Side-chain replacements in a minibinder against a DUF5071 protein

The target was a DUF5071 domain-containing protein from Gammaproteobacteria, and the binder was a 65-residue miniprotein.

Target sequence: MRIIPNSKSDDEACENLSRVTDAEIIPYIYELLEWLQDINWPVAQHVAERLSKLGLELVEPILVVLNGTDEVWKYWIVSHLLYMVNDQVYQSLELKLRRMKSQPTQSEIKEEVYEAVCELLYTQKQV

Starting binder sequence: MGFTEEEILILVGFFARSLKRALRFPGEEKPAPDVAELKYSFHNFGYNATDEDIRILKEEAKKRV

Here is the predicted structure of the unmutated complex.
Amino acid sequence: MRIIPNSKSDDEACENLSRVTDAEIIPYIYELLEWLQDINWPVAQHVAERLSKLGLELVEPILVVLNGTDEVWKYWIVSHLLYMVNDQVYQSLELKLRRMKSQPTQSEIKEEVYEAVCELLYTQKQV
Amino acid sequence: MGFTEEEILILVGFFARSLKRALRFPGEEKPAPDVAELKYSFHNFGYNATDEDIRILKEEAKKRV
Repeated sequence: MRIIPNSKSDDEACENLSRVTDAEIIPYIYELLEWLQDINWPVAQHVAERLSKLGLELVEPILVVLNGTDEVWKYWIVSHLLYMVNDQVYQSLELKLRRMKSQPTQSEIKEEVYEAVCELLYTQKQV
Repeated sequence: MGFTEEEILILVGFFARSLKRALRFPGEEKPAPDVAELKYSFHNFGYNATDEDIRILKEEAKKRV
């Protein structure tokens, strides 16, 4: 059963993702995160919603992206996915998010990742 | 368009990021979304955009790339 989209509009993979267990998804988290590189792809919001239901298994793959150089990918993870994850996942990422706020790269500022991180940290304080 | 100035900036930013990704990785099989796909995406975010709205936002987004 195909669970990794093979195109930006792969409706079959999205339907299958809704039907499979967390255990079946966990080995493919990084590949699924690649489909969040443009939130405007039809598959992207479905993939984000499915991933957001996972637990701490999300932390390391997300850190790989946040430690990388693809600023648009970081932007969508921070501005979309990280608002949807559970509290344990968010809390496990908070140290990295605060480092990105205190020590942003010039590229992260230019591509508005810094602004997105600041907004996320501010928003999550208000509950 | 029936969007506020703030909403226009948000939607232009969404599209500009799609264009930046497409330019950064030319020749990939993950191209930028088309008009129908952008309408679908914007509706999922709660923005009721027409085809003309998308065309206008596209021209503004191109200026940011």

The target site combined a loop running from D38 to P42, helical residues including Q37, Q45, V72, Y75, W76 and H80, and charged groups at K8, D70, E111 and E112. The binder met it with two helices and the loop between them. All structures and binding outcomes here were predicted computationally, not measured. Each step was compared with the parent sequence, the best design up to that point.

1. Replacing K with N at position 20 and R with K at position 24, both in the binder's first helix, was predicted to be a setback. K20 had formed a salt bridge with target E111, and R24 a hydrogen bond to the backbone of target T69. The variant could not be placed reliably, so the lost charge at position 20 was only a possible cause.

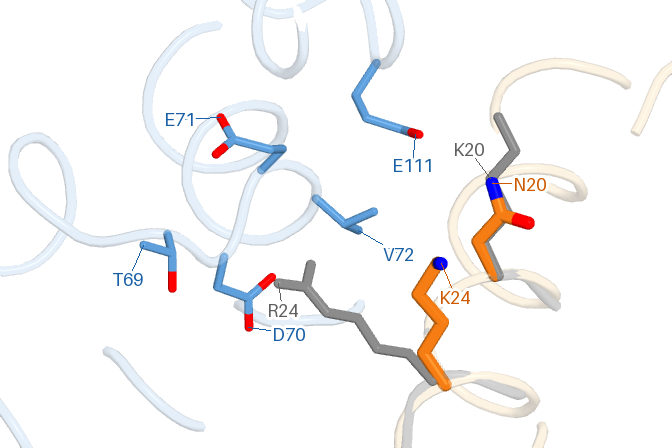
K to N at 20 and R to K at 24, overlaid on the parent pose near target T69 and E111, with old side chains gray, new ones orange and target residues blue. Here and below, any dashes link polar atoms that lie close in one sampled model; some don't hold up in repeat predictions, and the text doesn't count them.

2. Relative to the parent sequence, R to T at position 21 in the first helix gave a far better predicted binder and was kept. Threonine gave up a salt bridge with target D70 but still lay against target Q37 and W41, now hydrogen bonding to the Q37 backbone. Binder R17 and K20 gained contact with target V72, and binder R24 with D70, suggesting that the shorter side chain let the helix settle closer.

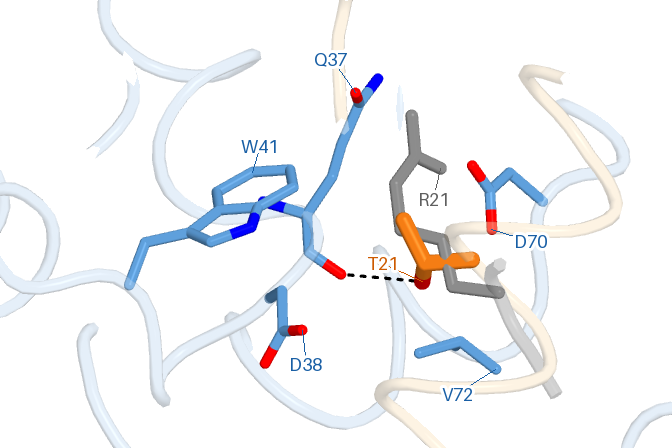
R to T at 21, with target Q37, W41 and D70.

3. F to L at position 14 in the first helix was expected to lower affinity sharply. The backbone hydrogen bond to target N40 and the contact with target W76 survived, but leucine did not reach target I39, probably leaving that hydrophobic side chain less well covered.

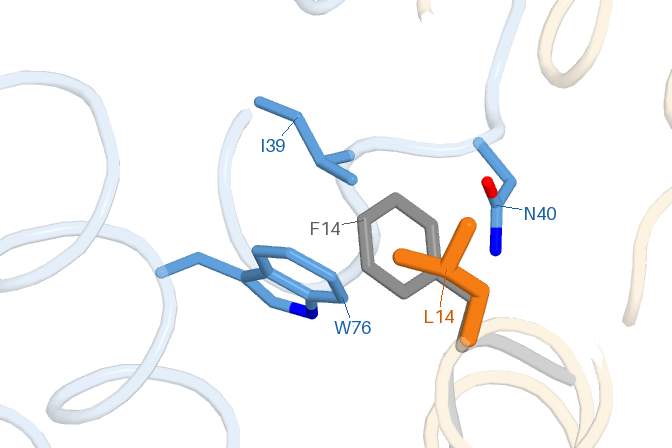
F to L at 14, with target I39, N40 and W76.

4. F to I at position 15 in the first helix was a predicted improvement and was carried forward. Phenylalanine had made no lasting contact, and isoleucine only grazed target N40, so the contacts did not explain the gain.

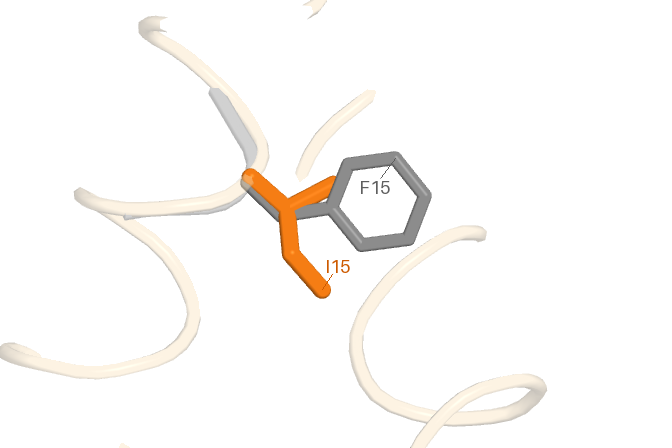
F to I at binder position 15.

5. Compared with the parent sequence, F to H at position 45 in the second helix gave a roughly equivalent predicted binder and was not adopted. Histidine kept the packing against target I39 and H80 and lost that against target Q45, perhaps compensating through a new hydrogen bond to H80.

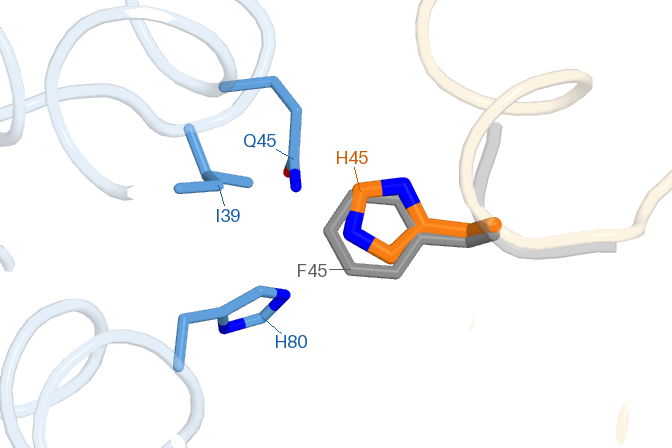
F to H at 45, with target I39, Q45 and H80.

6. T to N at position 21 with R to I at position 24 was expected to reduce affinity greatly. T21 had engaged target Q37 and W41, while R24 had paired with target D70, a salt bridge that isoleucine cannot form. No dependable bound structure emerged, and the effects of the replacements could not be separated.

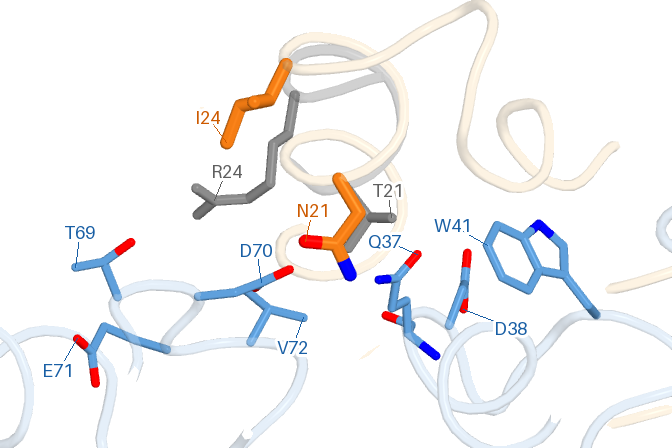
T to N at 21 and R to I at 24, overlaid on the parent pose near target Q37, W41 and D70.

7. S to Y at position 18 with R to N at position 24, both in the first helix, was predicted to be a large setback. S18 had hydrogen bonded to target D38 and N40, and R24 had paired with target D70. The variant's placement was uncertain, but crowding by tyrosine and loss of the positive charge were both plausible causes.

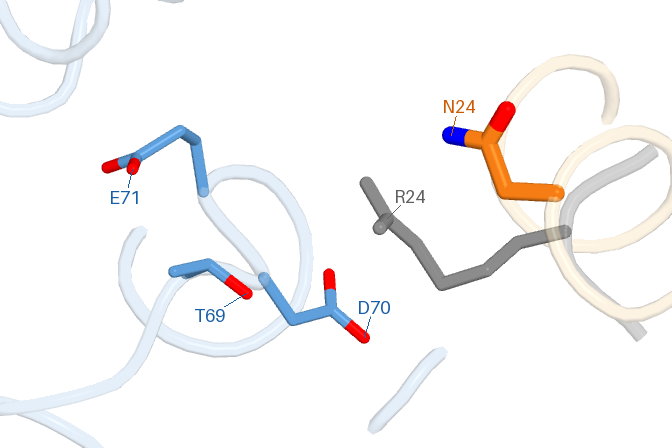
R to N at 24, overlaid on the parent pose near target T69, D70 and E71.

8. Against the parent sequence, I to L at position 15 with K to R at loop position 30 made a poorer predicted binder. Arginine retained lysine's contacts with target W35, Q37 and W41 and added a salt bridge to target E34. However, position 15 no longer brushed target N40, and binder S18 lost its hydrogen bond to that residue. Neither replacement could be blamed alone.

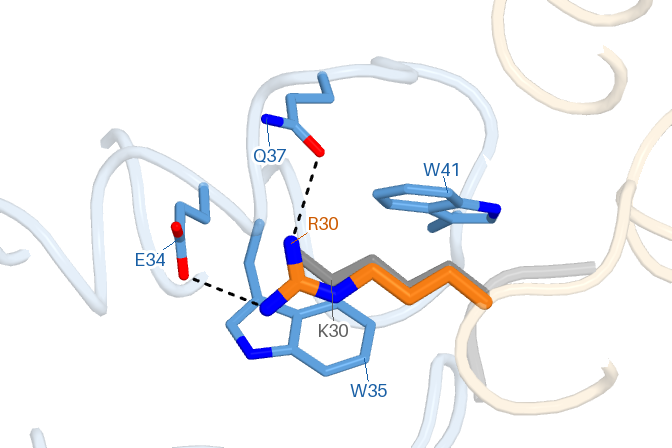
K to R at 30, with target E34, W35, Q37 and W41.

9. F to H at position 14 was expected to leave affinity about intact, and the parent sequence stood. Histidine lost target I39 but stayed against target W76, and it both touched and hydrogen bonded to target N40. A polar interaction apparently made up for a hydrophobic one.

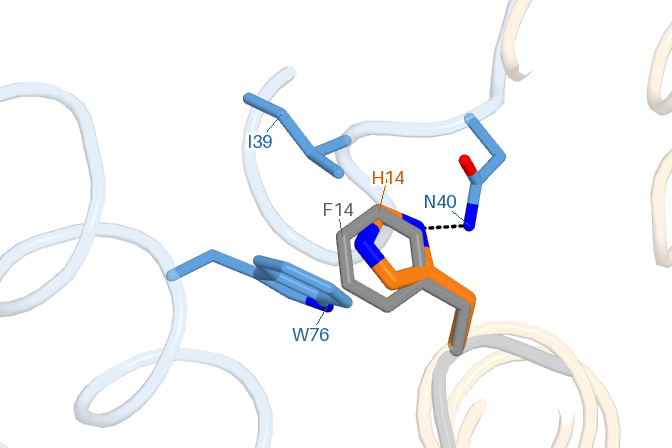
F to H at 14, with target I39, N40 and W76.

10. F to S at position 14 with N to S at position 44, in the second helix, was a computed improvement, and both were kept. S14 gave up packing against target I39 and W76 and hydrogen bonded to target N40. S44 hydrogen bonded to target Q45, which N44 had merely touched in the parent sequence. Either hydroxyl could have contributed.

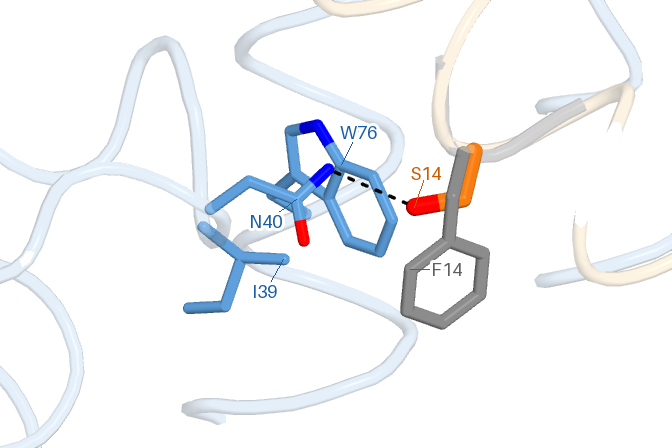
F to S at 14, with target I39, N40 and W76.

11. Relative to the parent sequence, T to M at position 21 gave a far poorer predicted binder. Methionine still touched target Q37 and W41 and reached V72, but lost the hydrogen bond to the Q37 backbone. Binder K20 left target V72 and binder R24 lost its hydrogen bond to target T69, as though the longer side chain displaced the helix.

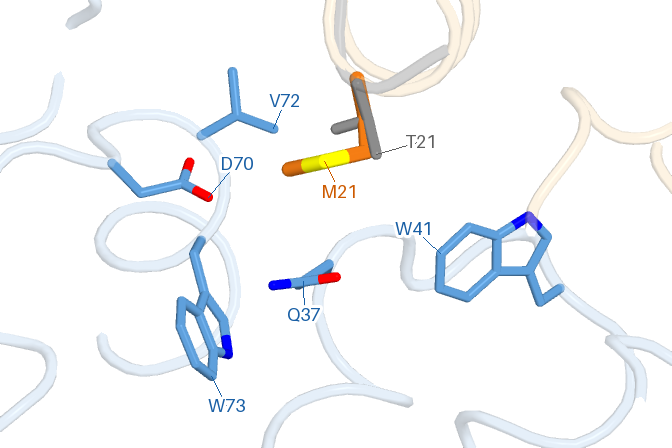
T to M at 21, with target Q37, W41 and V72.

12. S to H at position 18 was expected to weaken binding severely. The complex could not be modelled with confidence, but a ring was probably too large for the space where serine had bonded to target D38 and N40.

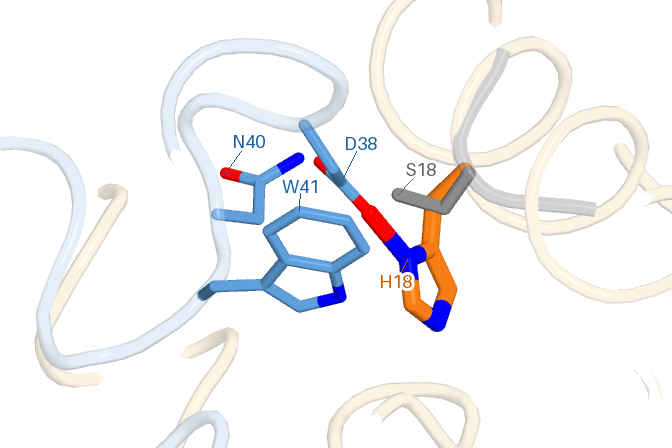
S to H at 18, overlaid on the parent pose near target D38, N40 and W41.

13. S to L at position 14 was predicted to be a major setback. Leucine touched target W76 but held target N40 only through the binder backbone, and binder F45 lost contact with target H80. As in step 3, leucine seemed to offer neither the reach of phenylalanine nor the polar bonding of serine or histidine.

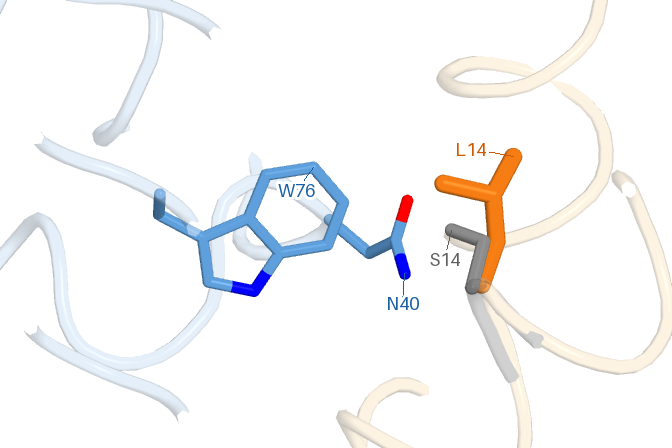
S to L at 14, with target N40 and W76.

14. Compared with the parent sequence, S to G at position 18 with N to D at loop position 48 gave a similar predicted binder and was not retained. Glycine lost serine's hydrogen bonds and only skimmed target D38, while position 48 made no persistent contact in either form. New packing of binder S14 against target W76, and of binder P33 against target D38 and W41, may have compensated.

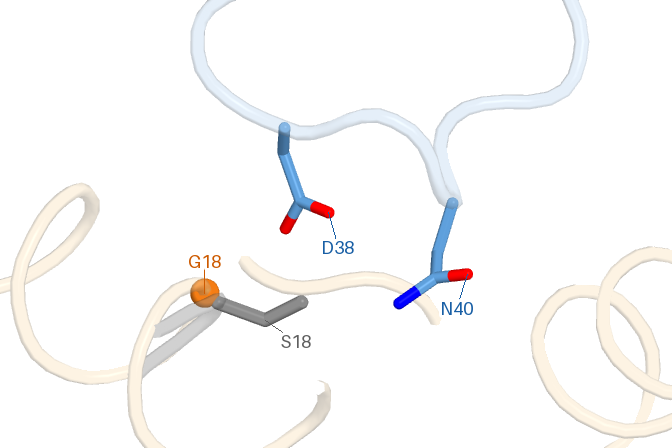
S to G at 18, with target D38 and N40.

15. R to K at position 24 with E to D at position 37, in the second helix, was expected to leave affinity largely unchanged, and neither was kept. Their respective salt bridges to target D70 and K8 persisted, although hydrogen bonds from position 24 to target T69 and from binder K30 to target Q37 disappeared. Charge seemed to matter more here than exact shape.

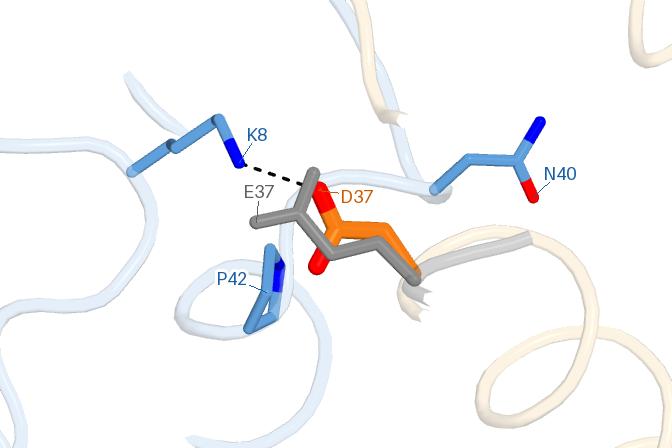
E to D at 37, with target K8, N40 and P42.

16. F to P at position 45 was computed to be a severe setback. Its packing against target I39, Q45 and H80 vanished, as did the hydrogen bonds from binder S44 to target Q45 and binder R24 to target T69. Besides removing the aromatic ring, proline may have distorted the second helix.

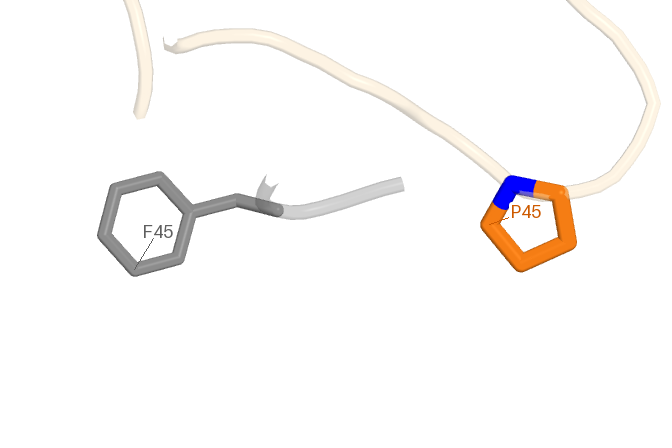
F to P at 45, with the parent binder overlaid on the variant's pose.

17. Against the parent sequence, R to K at position 17 in the first helix with P to T at loop position 33 made a much poorer predicted binder. Lysine kept the contacts with target Y75, W76 and E112 but lost V72, and threonine lacked proline's contact with target N40. Binder A32 engaged target D38 and N40, while binder K20 and T21 lost packing, suggesting a wider shift that either replacement could have caused.

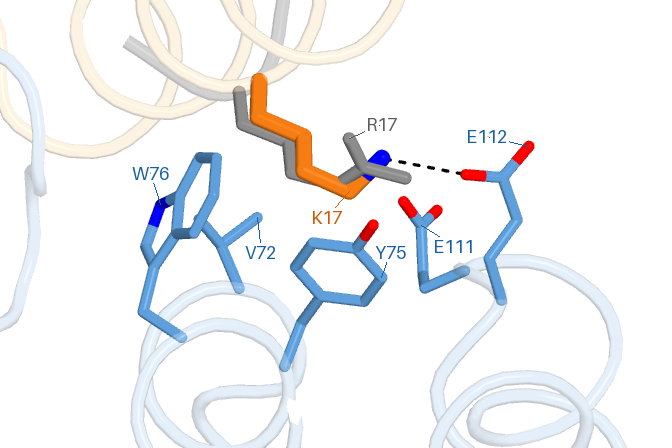
R to K at 17, with target V72, Y75, W76 and E112.

18. P to S at position 33 with E to W at position 37 was expected to lower affinity greatly. Serine lost the contact with target N40, and tryptophan lay against target K8 and P42 without glutamate's salt bridge to K8. Binder R24 also lost its hydrogen bond to target T69 and gained one to target Q37. A looser loop, the missing charge or the added bulk could have been responsible.

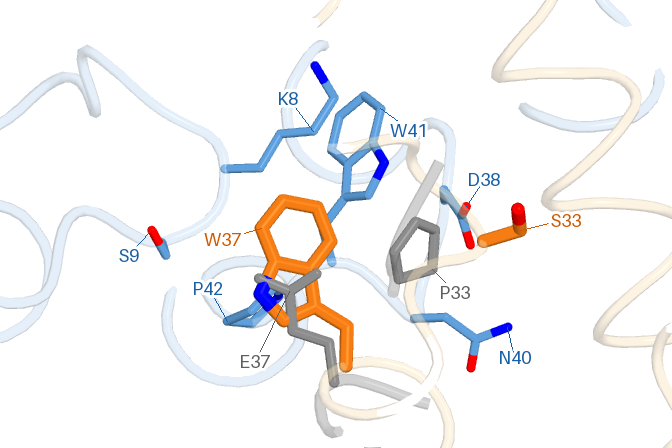
P to S at 33 and E to W at 37, with target K8, N40 and P42.

The best design came from step 10 and carried S14, I15, T21 and S44. It was predicted to bind far better than the starting sequence, with a confidently modelled interface.

Final binder sequence: MGFTEEEILILVGSIARSLKTALRFPGEEKPAPDVAELKYSFHSFGYNATDEDIRILKEEAKKRV

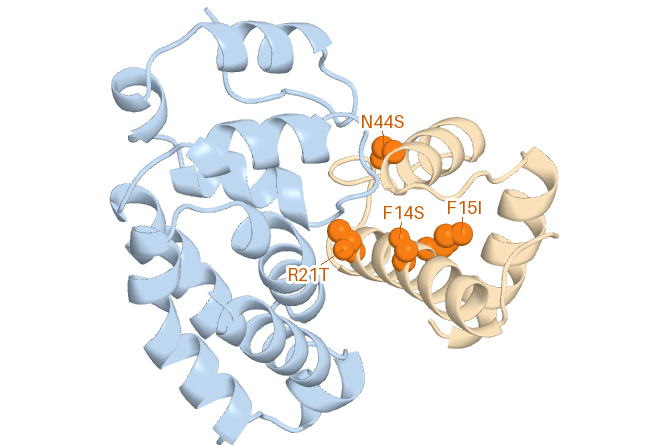
The final complex, with the target pale blue, the binder pale orange and side chains that differ from the start as orange spheres.

Overall, the predictions favored small side chains facing target Q37 to W41: threonine at binder position 21, serine at 18 (glycine was tolerated in a paired replacement) and serine at 14, accompanied by serine at 44 facing target Q45. They favored an aromatic ring at binder position 45 against target I39 and H80, and isoleucine at 15 for unclear reasons. Around this center, binder R17, K20, R24 and E37 complemented the charges of target E112, E111, D70 and K8, respectively. The predictions argued against leucine at 14, bulky residues at 18, long side chains at 21 and proline at 45. On the evidence of paired replacements only, they also favored keeping binder R17, P33 and the charges at positions 20, 24 and 37.